# Shaping a minibinder for a PqqD family chaperone

The target is a lasso peptide biosynthesis PqqD family chaperone from Nocardiopsis alba.

Target sequence: MEFIDDTSIISTETEDGIVLLDQRKGVYWHLNGTAAEILRSLREDGDRDVAVAEIRDRYGIDESRARNDVEDLIRSLESVGVLRR

Starting binder, 80 residues: GLRKTWLTREEAEAILEEVKAELERSAEANPGDEEKRRKLYLIRDRFEGLVREQLDRGRPIALITDPKFNFFVIELNANQ

A model of the two together, with the target as the first chain:
């Protein structure tokens, strides 16, 4: 699972999260807070279990809550075409 | 879940101005990070160009939000 690897994509961090522009598909998105943290973890490792563990530890929430948040975010990003399976 | 809203021209222009202001604010908050500033300004300029092109062509622009997460997506889908 990964971002589309294309030179038409520009991304950077903002004060409150991450912004990305996919110029070919014409998609702009802005993630803040926990969503940005989950995305950062997935970009580094591509592993849901690693992202779940990091979110659980960083925010002090139980594993089932962290897993639901990670999976929900992944589904949302796949639905809008930012992530591929 | 995701909520998709089709924007009027007026709504799309308002959101474009909000996005531009946020990107500018973020760039100005990082005066010592020239690379981040350059990317933020590049995103601003390129996004504005894409939005204006879609509006000029009469093509749909969608706002996608998720009430669970603090994010949004602007979908400019030019090939439809």
């Amino acid at each position: 699972m990964e971002f589309i690897d294309d030179t038409s994509i520009i991304s950077t961090e903002t004060e409150d999260g991450i912004v990305l522009l996919d110029q070919r598909k014409g998609v702009y998105w802005h993630l803040n807070g926990t969503a940005a943290e989950i995305l950062r973890s997935l970009r580094e490792d591509g592993d849901r279990d690693v992202a779940v563990a990091e979110i659980r530890d960083r925010y002090g929430i139980d594993e089932s809550r962290a897993r639901n948040d990670v999976e929900d975010l992944i589904r949302s990003l796949e639905s809008v075409g930012v992530l591929r399976r | 879940g995701l909520r998709k809203t089709w924007l009027t021209r007026e709504e799309a222009e308002a959101i474009l101005e909000e996005v531009k202001a946020e990107l500018e604010r973020s760039a100005e908050a990082n005066p010592g990070d020239e690379e981040k500033r350059r990317k933020l300004y590049l995103i601003r300029d390129r996004f504005e160009g894409l939005v204006r092109e879609q509006l000029d062509r009469g093509r749909p622009i969608a706002l996608i939000t998720d009430p669970k997460f603090n994010f949004f997506v602007i979908e400019l889908n030019a090939n439809q």

The target's site combines strands bearing Ile10, Leu21, Tyr28 and His30, loops bearing Glu15 and Asp16, and a helical face bearing Asp69, Asp72, Leu73 and Val80. The binder lays two helices against the strands and pairs its third strand with their edge.

Every structure and binding outcome here is computed, not measured. Each trial modifies the best design so far, called the parent sequence. Residues belong to the binder unless assigned to the target.

## 1. Positions 69, 71 and 72

Problem: Do Phe69 to His, Phe71 to Asp and Phe72 to Gln make this binder stickier?

Solution: No, it is predicted to be about equally sticky. Loop residue 69 keeps the target's Ala35 but loses Asp69, Asp72 and Leu73. In the third strand, Asp71 gives up the target's Leu73 and Ser76, while Gln72 retains only its backbone hydrogen bond to target His30. New hydrogen bonds from Asn70 and Asp71 to target Asn32 may compensate. The parent sequence stays.

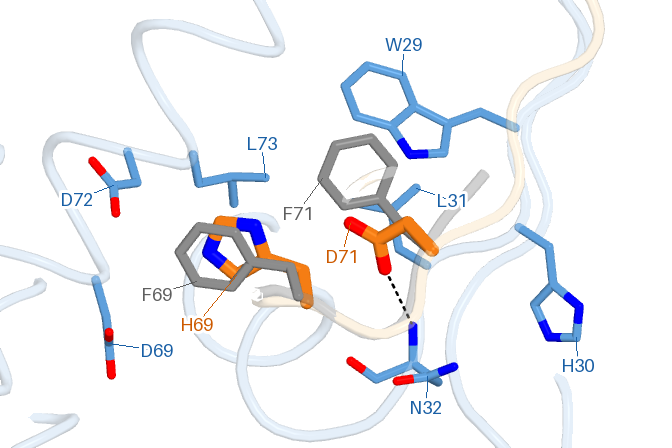
Phe71 to Asp and Phe69 to His near target Leu31, Asn32 and Leu73, with old side chains gray, new ones orange and target residues blue. In every panel, a dashed line is a polar contact in that particular model; the text goes by what most predictions agree on, which may be fewer bonds.

## 2. Positions 64 and 69

Problem: What happens to binding with Ile64 to Val and Phe69 to Ile?

Solution: Predicted binding is roughly unchanged. The shorter Val64, in the second strand, no longer reaches target Val80. Ile69 still rests on the target's Asp72 and Leu73, suggesting that this spot does not require a ring. Neither substitution is kept.

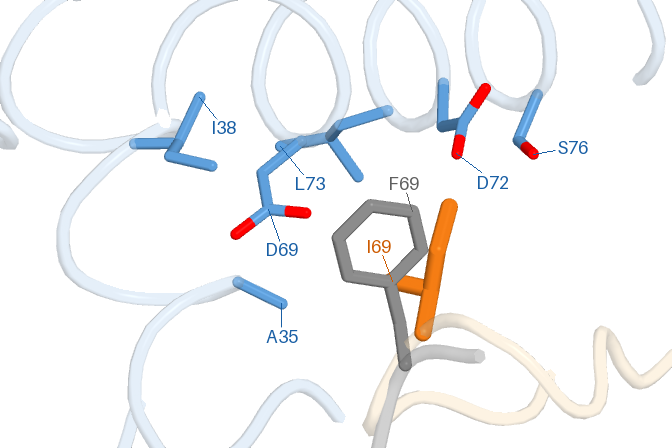
Phe69 to Ile beside target Ala35, Asp69, Asp72 and Leu73.

## 3. Positions 47, 71 and 74

Problem: Would we regret ordering Phe47 to Gln, Phe71 to Met and Ile74 to Val?

Solution: Probably; predicted binding gets worse. Gln47, in the second helix, loses target Leu21, and Met71 keeps only target Leu31. Val74 preserves the backbone bond to target Tyr28 but stops packing against it. Thinner hydrophobic coverage at all three sites plausibly explains the loss.

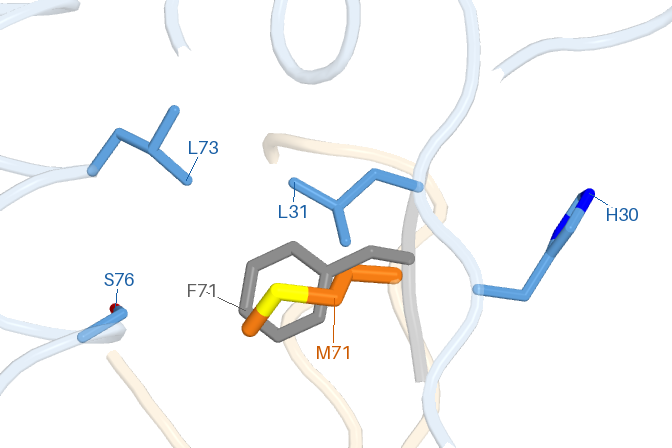
Phe71 to Met near target Leu31, Leu73 and Ser76.

## 4. Positions 36, 69 and 74

Problem: Suppose we swap in Lys36 to Ser, Phe69 to Lys and Ile74 to Trp. Is that an upgrade?

Solution: No, the prediction is a downgrade. Ser36, in the second helix, gains hydrogen bonds to the target's Thr12 and Glu13, and Trp74 maintains contact with target Tyr28. Lys69, however, leaves the helical face and merely grazes target Asn32. Nearby acidic residues do not guarantee a lysine a salt bridge.

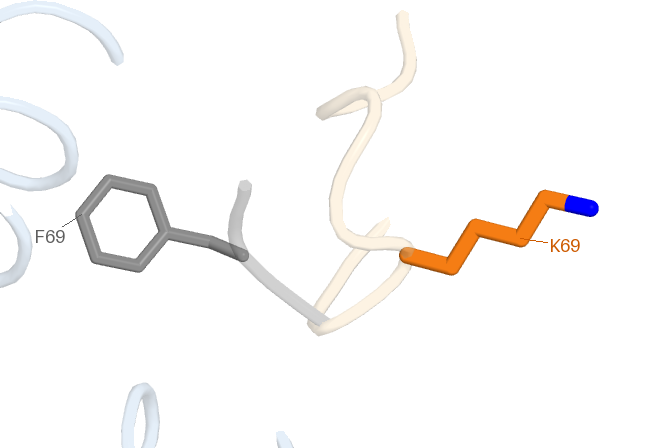
Phe69 to Lys, with the old binder overlaid on the new pose and no target residue close enough to draw.

## 5. Positions 69 and 77

Problem: After Phe69 to His and Asn77 to Leu, how well does this design bind?

Solution: Better than before, by prediction. His69 retains the target's Asp72 and Leu73, while loop residue Leu77 brushes the target's Lys25 and Gly26. Phe71 gains the target's Ala35 and Val80, so better seating of this ring may outweigh Lys68's lost salt bridge to target Asp69. Both substitutions enter the parent sequence.

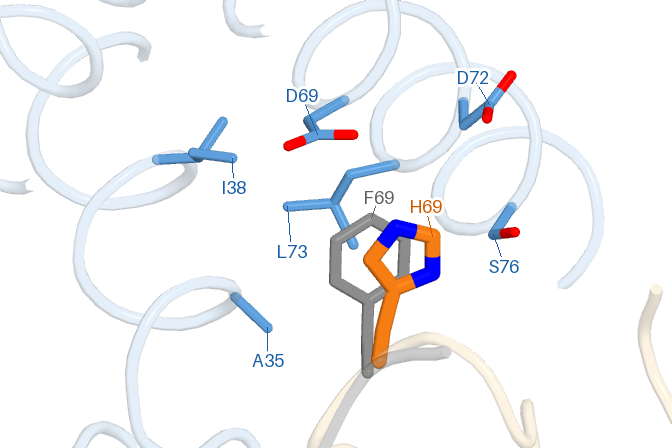
Phe69 to His beside target Asp69, Asp72 and Leu73.

## 6. Positions 19, 22, 40 and 75

Problem: Are Val19 to Leu, Glu22 to Pro, Leu40 to Phe and Glu75 to Tyr a gain, a loss or a wash?

Solution: A large predicted loss. Leu19, Pro22 and Phe40 keep their respective target partners, Tyr28, His30 and Thr12, and Tyr75 settles against target Val27. Yet Leu42 loses target Ile10, and Ile43 loses target Tyr28. Proline lacks the backbone hydrogen a helix needs, so Pro22 may distort the first helix, while the bulkier Phe40 may shift the second.

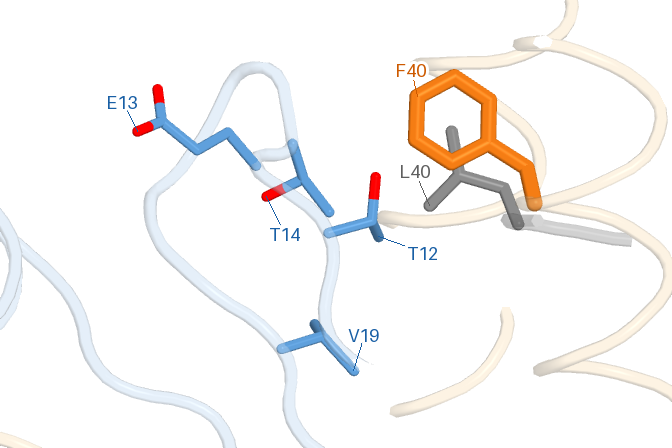
Leu40 to Phe near target Thr12, Thr14 and Val19.

## 7. Positions 50, 72 and 77

Problem: Do Leu50 to Arg, Phe72 to Leu and Leu77 to Phe make the binder stickier?

Solution: No, it is predicted to be far less sticky. Arg50, in the second helix, trades light contacts for a hydrogen bond to the backbone of target Gln23. Leu72 keeps target Tyr28 but no longer packs against target His30, and Phe77 finds no stable partner. Lost packing may contribute, though no single culprit is established.

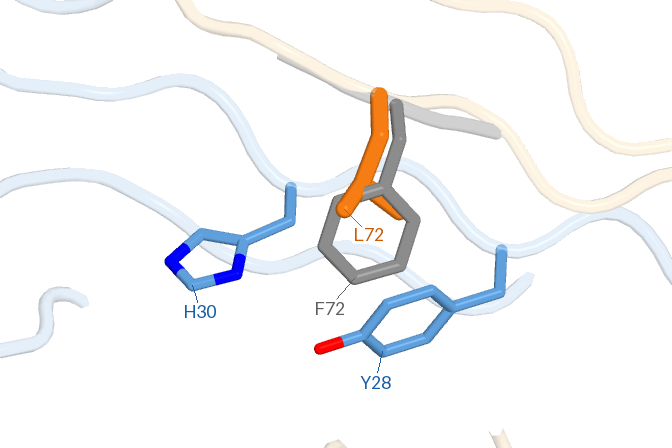
Phe72 to Leu beside target Tyr28 and His30.

## 8. Positions 5 and 50

Problem: What happens to binding with Thr5 to Ala and Leu50 to Arg?

Solution: Predicted binding weakens. Position 5, in the first strand, has no lasting target contact either way. Arg50 again bonds to the backbone of target Gln23. Its charge may be unwelcome near the target's Arg24 and Lys25, although Ala5 could also affect the binder's fold.

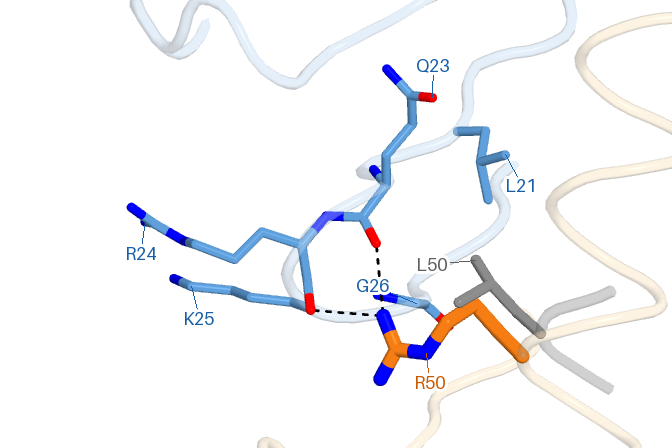
Leu50 to Arg near target Leu21, Gln23, Arg24 and Lys25.

## 9. Positions 29, 42, 47 and 72

Problem: Would we regret ordering Ala29 to Ile, Leu42 to Ile, Phe47 to Leu and Phe72 to Met?

Solution: Probably; the modelled binding is worse. Ile29 still meets target Glu15, but Ile42 only skims target Ile10. Leu47 loses target Leu21, and Met72 stops packing against target His30. All the replacements are hydrophobic, which suggests that shape and reach matter too.

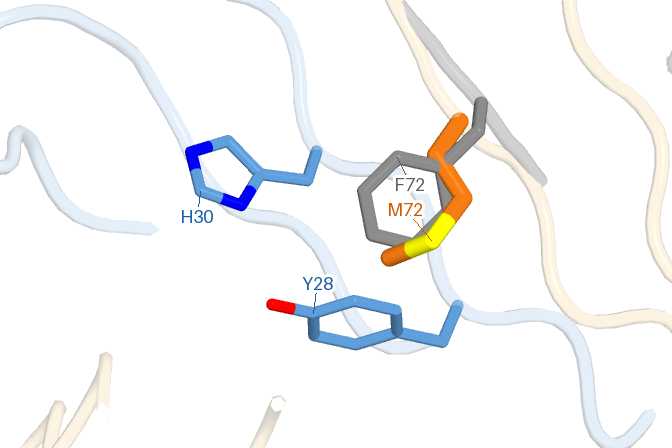
Phe72 to Met beside target Tyr28 and His30.

## 10. Positions 26, 36 and 77

Problem: Suppose we introduce Ser26 to Glu, Lys36 to Ser and Leu77 to Trp. Is that an upgrade?

Solution: No, a predicted downgrade. Ser26, in the first helix, hydrogen-bonds to the backbone of target Glu15. Glu26 loses that bond and brings negative charge near target Asp16, where repulsion is likely. Position 36 remains peripheral, and Trp77 loses leucine's light contacts.

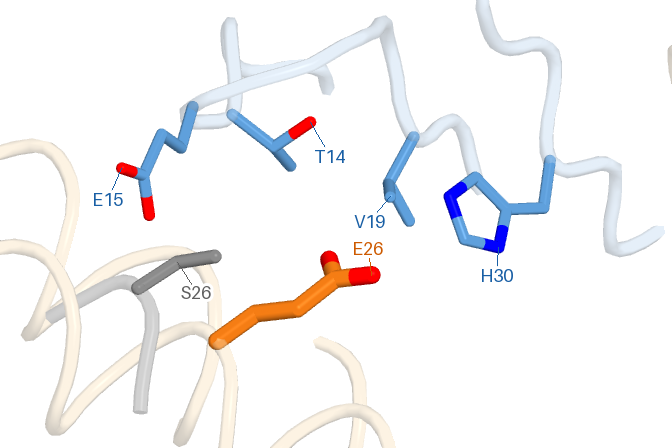
Ser26 to Glu near target Thr14 and Glu15.

## 11. Positions 2 and 72

Problem: After Leu2 to Lys and Phe72 to Ser, how well does the design bind?

Solution: Less well, the prediction says. Lys2, in the opening loop, abandons the hydrophobic contact with target Val80. Ser72 keeps the backbone pairing but cannot cover the target's Tyr28 and His30. His69 also loses target Leu73, and Phe71 loses target Val80, suggesting a wider loosening.

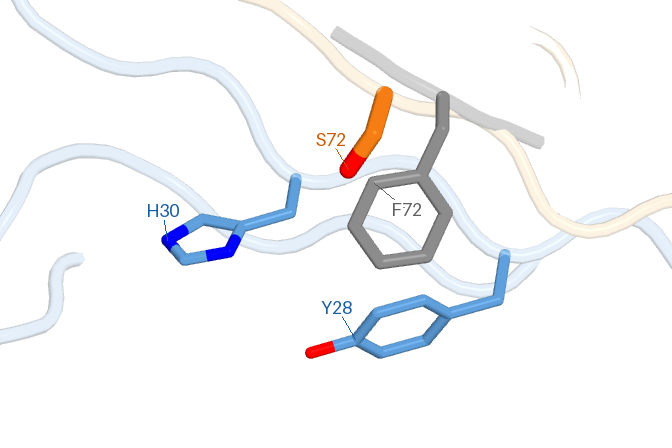
Phe72 to Ser beside target Tyr28 and His30.

## 12. Positions 70, 73 and 74

Problem: Are Asn70 to Asp, Val73 to Pro and Ile74 to Leu a gain, a loss or a wash?

Solution: A predicted loss. Leu74 preserves the contacts with target Tyr28, but loop residue Asp70 stops packing against target Asn32. Pro73 keeps target Trp29 and loses Val80, while Phe71 slips off the target's Ser76 and Val80. Proline suits strands poorly and may bend this one.

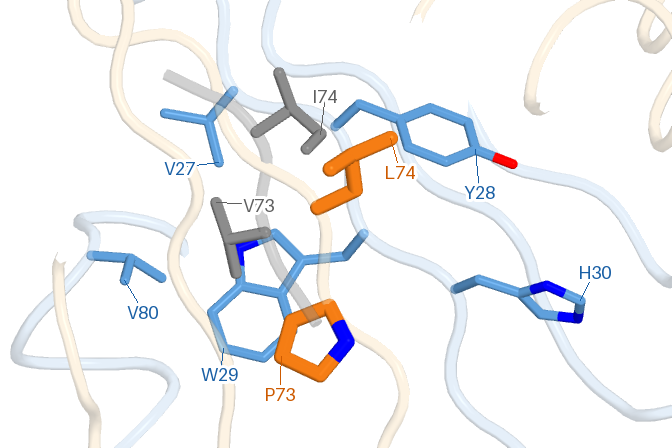
Val73 to Pro and Ile74 to Leu near target Tyr28, Trp29 and Val80.

## 13. Positions 39, 46, 68 and 80

Problem: Do Lys39 to Pro, Arg46 to Asp, Lys68 to Arg and Gln80 to Asn make the binder stickier?

Solution: No, it is predicted to be far less sticky, with no reliable placement on the target. In the parent sequence, Lys39 engages the target's Ile10, Ser11 and Thr12, Arg46 bonds to target Gln23, and Lys68 pairs with target Asp72. Gln80 has no regular partner. Proline may disrupt the second helix, but the new contacts are too uncertain to interpret.

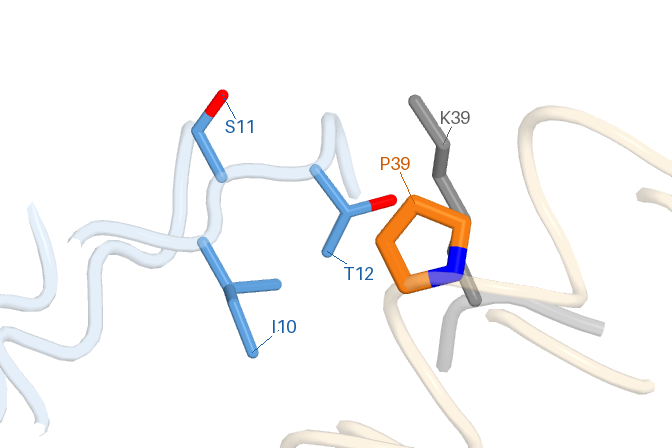
Lys39 to Pro with target Ile10, Ser11 and Thr12.

## 14. Positions 36, 70 and 79

Problem: What happens to binding with Lys36 to Thr, Asn70 to Asp and Asn79 to Pro?

Solution: Predicted binding improves. Thr36 grazes the target's Thr12 and Glu13 as lysine does, and Asp70 preserves both backbone bonding and packing with target Asn32. Pro79 sits in the tail without a steady partner. The contacts do not explain the gain. All three substitutions are carried forward.

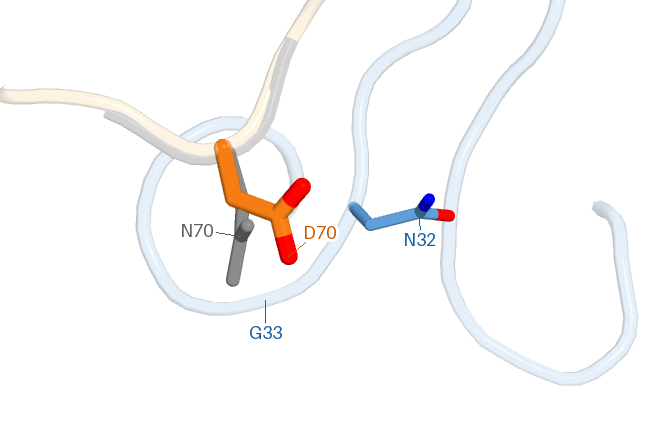
Asn70 to Asp beside target Asn32 and Gly33.

## 15. Positions 10, 46, 69 and 76

Problem: Would we regret ordering Glu10 to Ala, Arg46 to Tyr, His69 to Phe and Leu76 to Asn?

Solution: No, predicted binding improves. Tyr46 trades a hydrogen bond to target Gln23 for packing across that residue and target Leu21. Leu50 settles on the same pair, although Ile43 and Phe47 lose target Leu21. Phe69 regains target Asp69, as does the Lys68 salt bridge. Loop residue Asn76 keeps only the backbone bond to target Gly26, and Ala10 lies outside the interface. Better coverage at both ends of the site may explain the gain, and all four join the parent sequence.

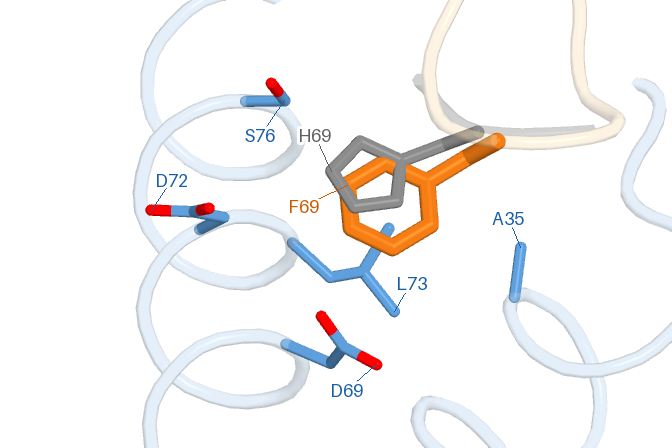
His69 to Phe beside target Asp69, Asp72 and Leu73.

## 16. Positions 23, 47, 70 and 72

Problem: Suppose we make Leu23 to Thr, Phe47 to Trp, Asp70 to Ser and Phe72 to Tyr. Is that an upgrade?

Solution: No, a large predicted downgrade. Trp47 and Tyr72 keep their predecessors' contacts, and Ser70 adds a hydrogen bond to target Asn32. However, Thr23, in the first helix, loses target Val19. Leu50 leaves the target's Leu21 and Gln23, and Asn76 loses its backbone bond. The larger rings may be displacing their neighbours.

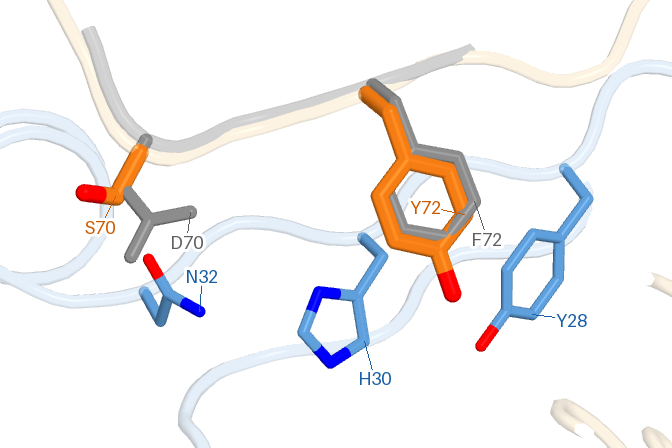
Asp70 to Ser and Phe72 to Tyr near target Tyr28, His30 and Asn32.

## 17. Positions 26, 36 and 46

Problem: After Ser26 to Tyr, Thr36 to Tyr and Tyr46 to Val, how well does the design bind?

Solution: Less well than before, by prediction. Tyr26 exchanges its bond to the backbone of target Glu15 for one to target Asp16, and Tyr36 bonds to target Glu15. Val46 still meets the target's Leu21 and Gln23. But Lys39 loses target Ile10, Ile43 loses target Tyr28, and Leu50 loses target Gln23. Exposed hydrogen bonds may be poor compensation for that packing.

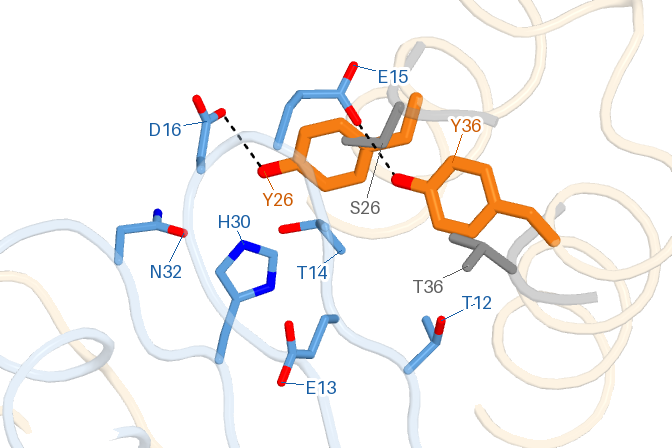
Ser26 to Tyr and Thr36 to Tyr near target Thr14, Glu15 and Asp16.

## The resulting design

The best design comes from trial 15, with a confidently modelled interface and far better predicted binding than the start. It carries Ala10, Thr36, Tyr46, Asp70, Asn76, Leu77 and Pro79, with Phe69 restored.

Final sequence: GLRKTWLTRAEAEAILEEVKAELERSAEANPGDEETRRKLYLIRDYFEGLVREQLDRGRPIALITDPKFDFFVIENLAPQ

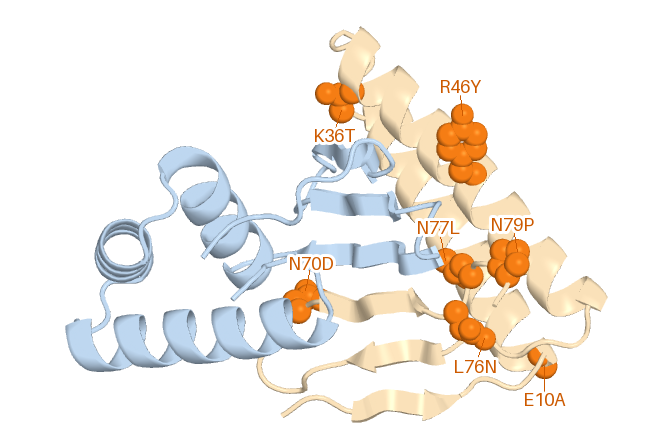
The whole final complex, with the target pale blue, the binder pale orange and side chains that differ from the start as orange spheres.

## What this target wants

Because the substitutions come in groups, single-position preferences remain inferences. The predictions favor an intact edge strand, with binder positions 70, 72, 74 and 76 making backbone bonds to the target's Asn32, His30, Tyr28 and Gly26.

Around it, they favor well-fitted hydrophobic side chains. Phe47, Phe72 and Ile74 cover target Tyr28, Leu23 meets target Val19, Leu42 and Ile43 meet target Ile10, and Tyr46 and Leu50 cover target Leu21. Phe71 and Val73 reach the helical face, though one variant replaces both Phe71 and Phe72 with polar residues at no clear predicted cost. Position 69 accepts Phe, His or Ile, and position 77 fares better with Leu than with large rings. At the margins, the favored design keeps a small Ser26 by the target's acidic loop and Lys68 by its helical aspartates.

The predictions discourage proline within the binding helices or strand, negative charge at 26, and positive charge at 50 or 69. They also discourage giving up packing for an extra exposed hydrogen bond.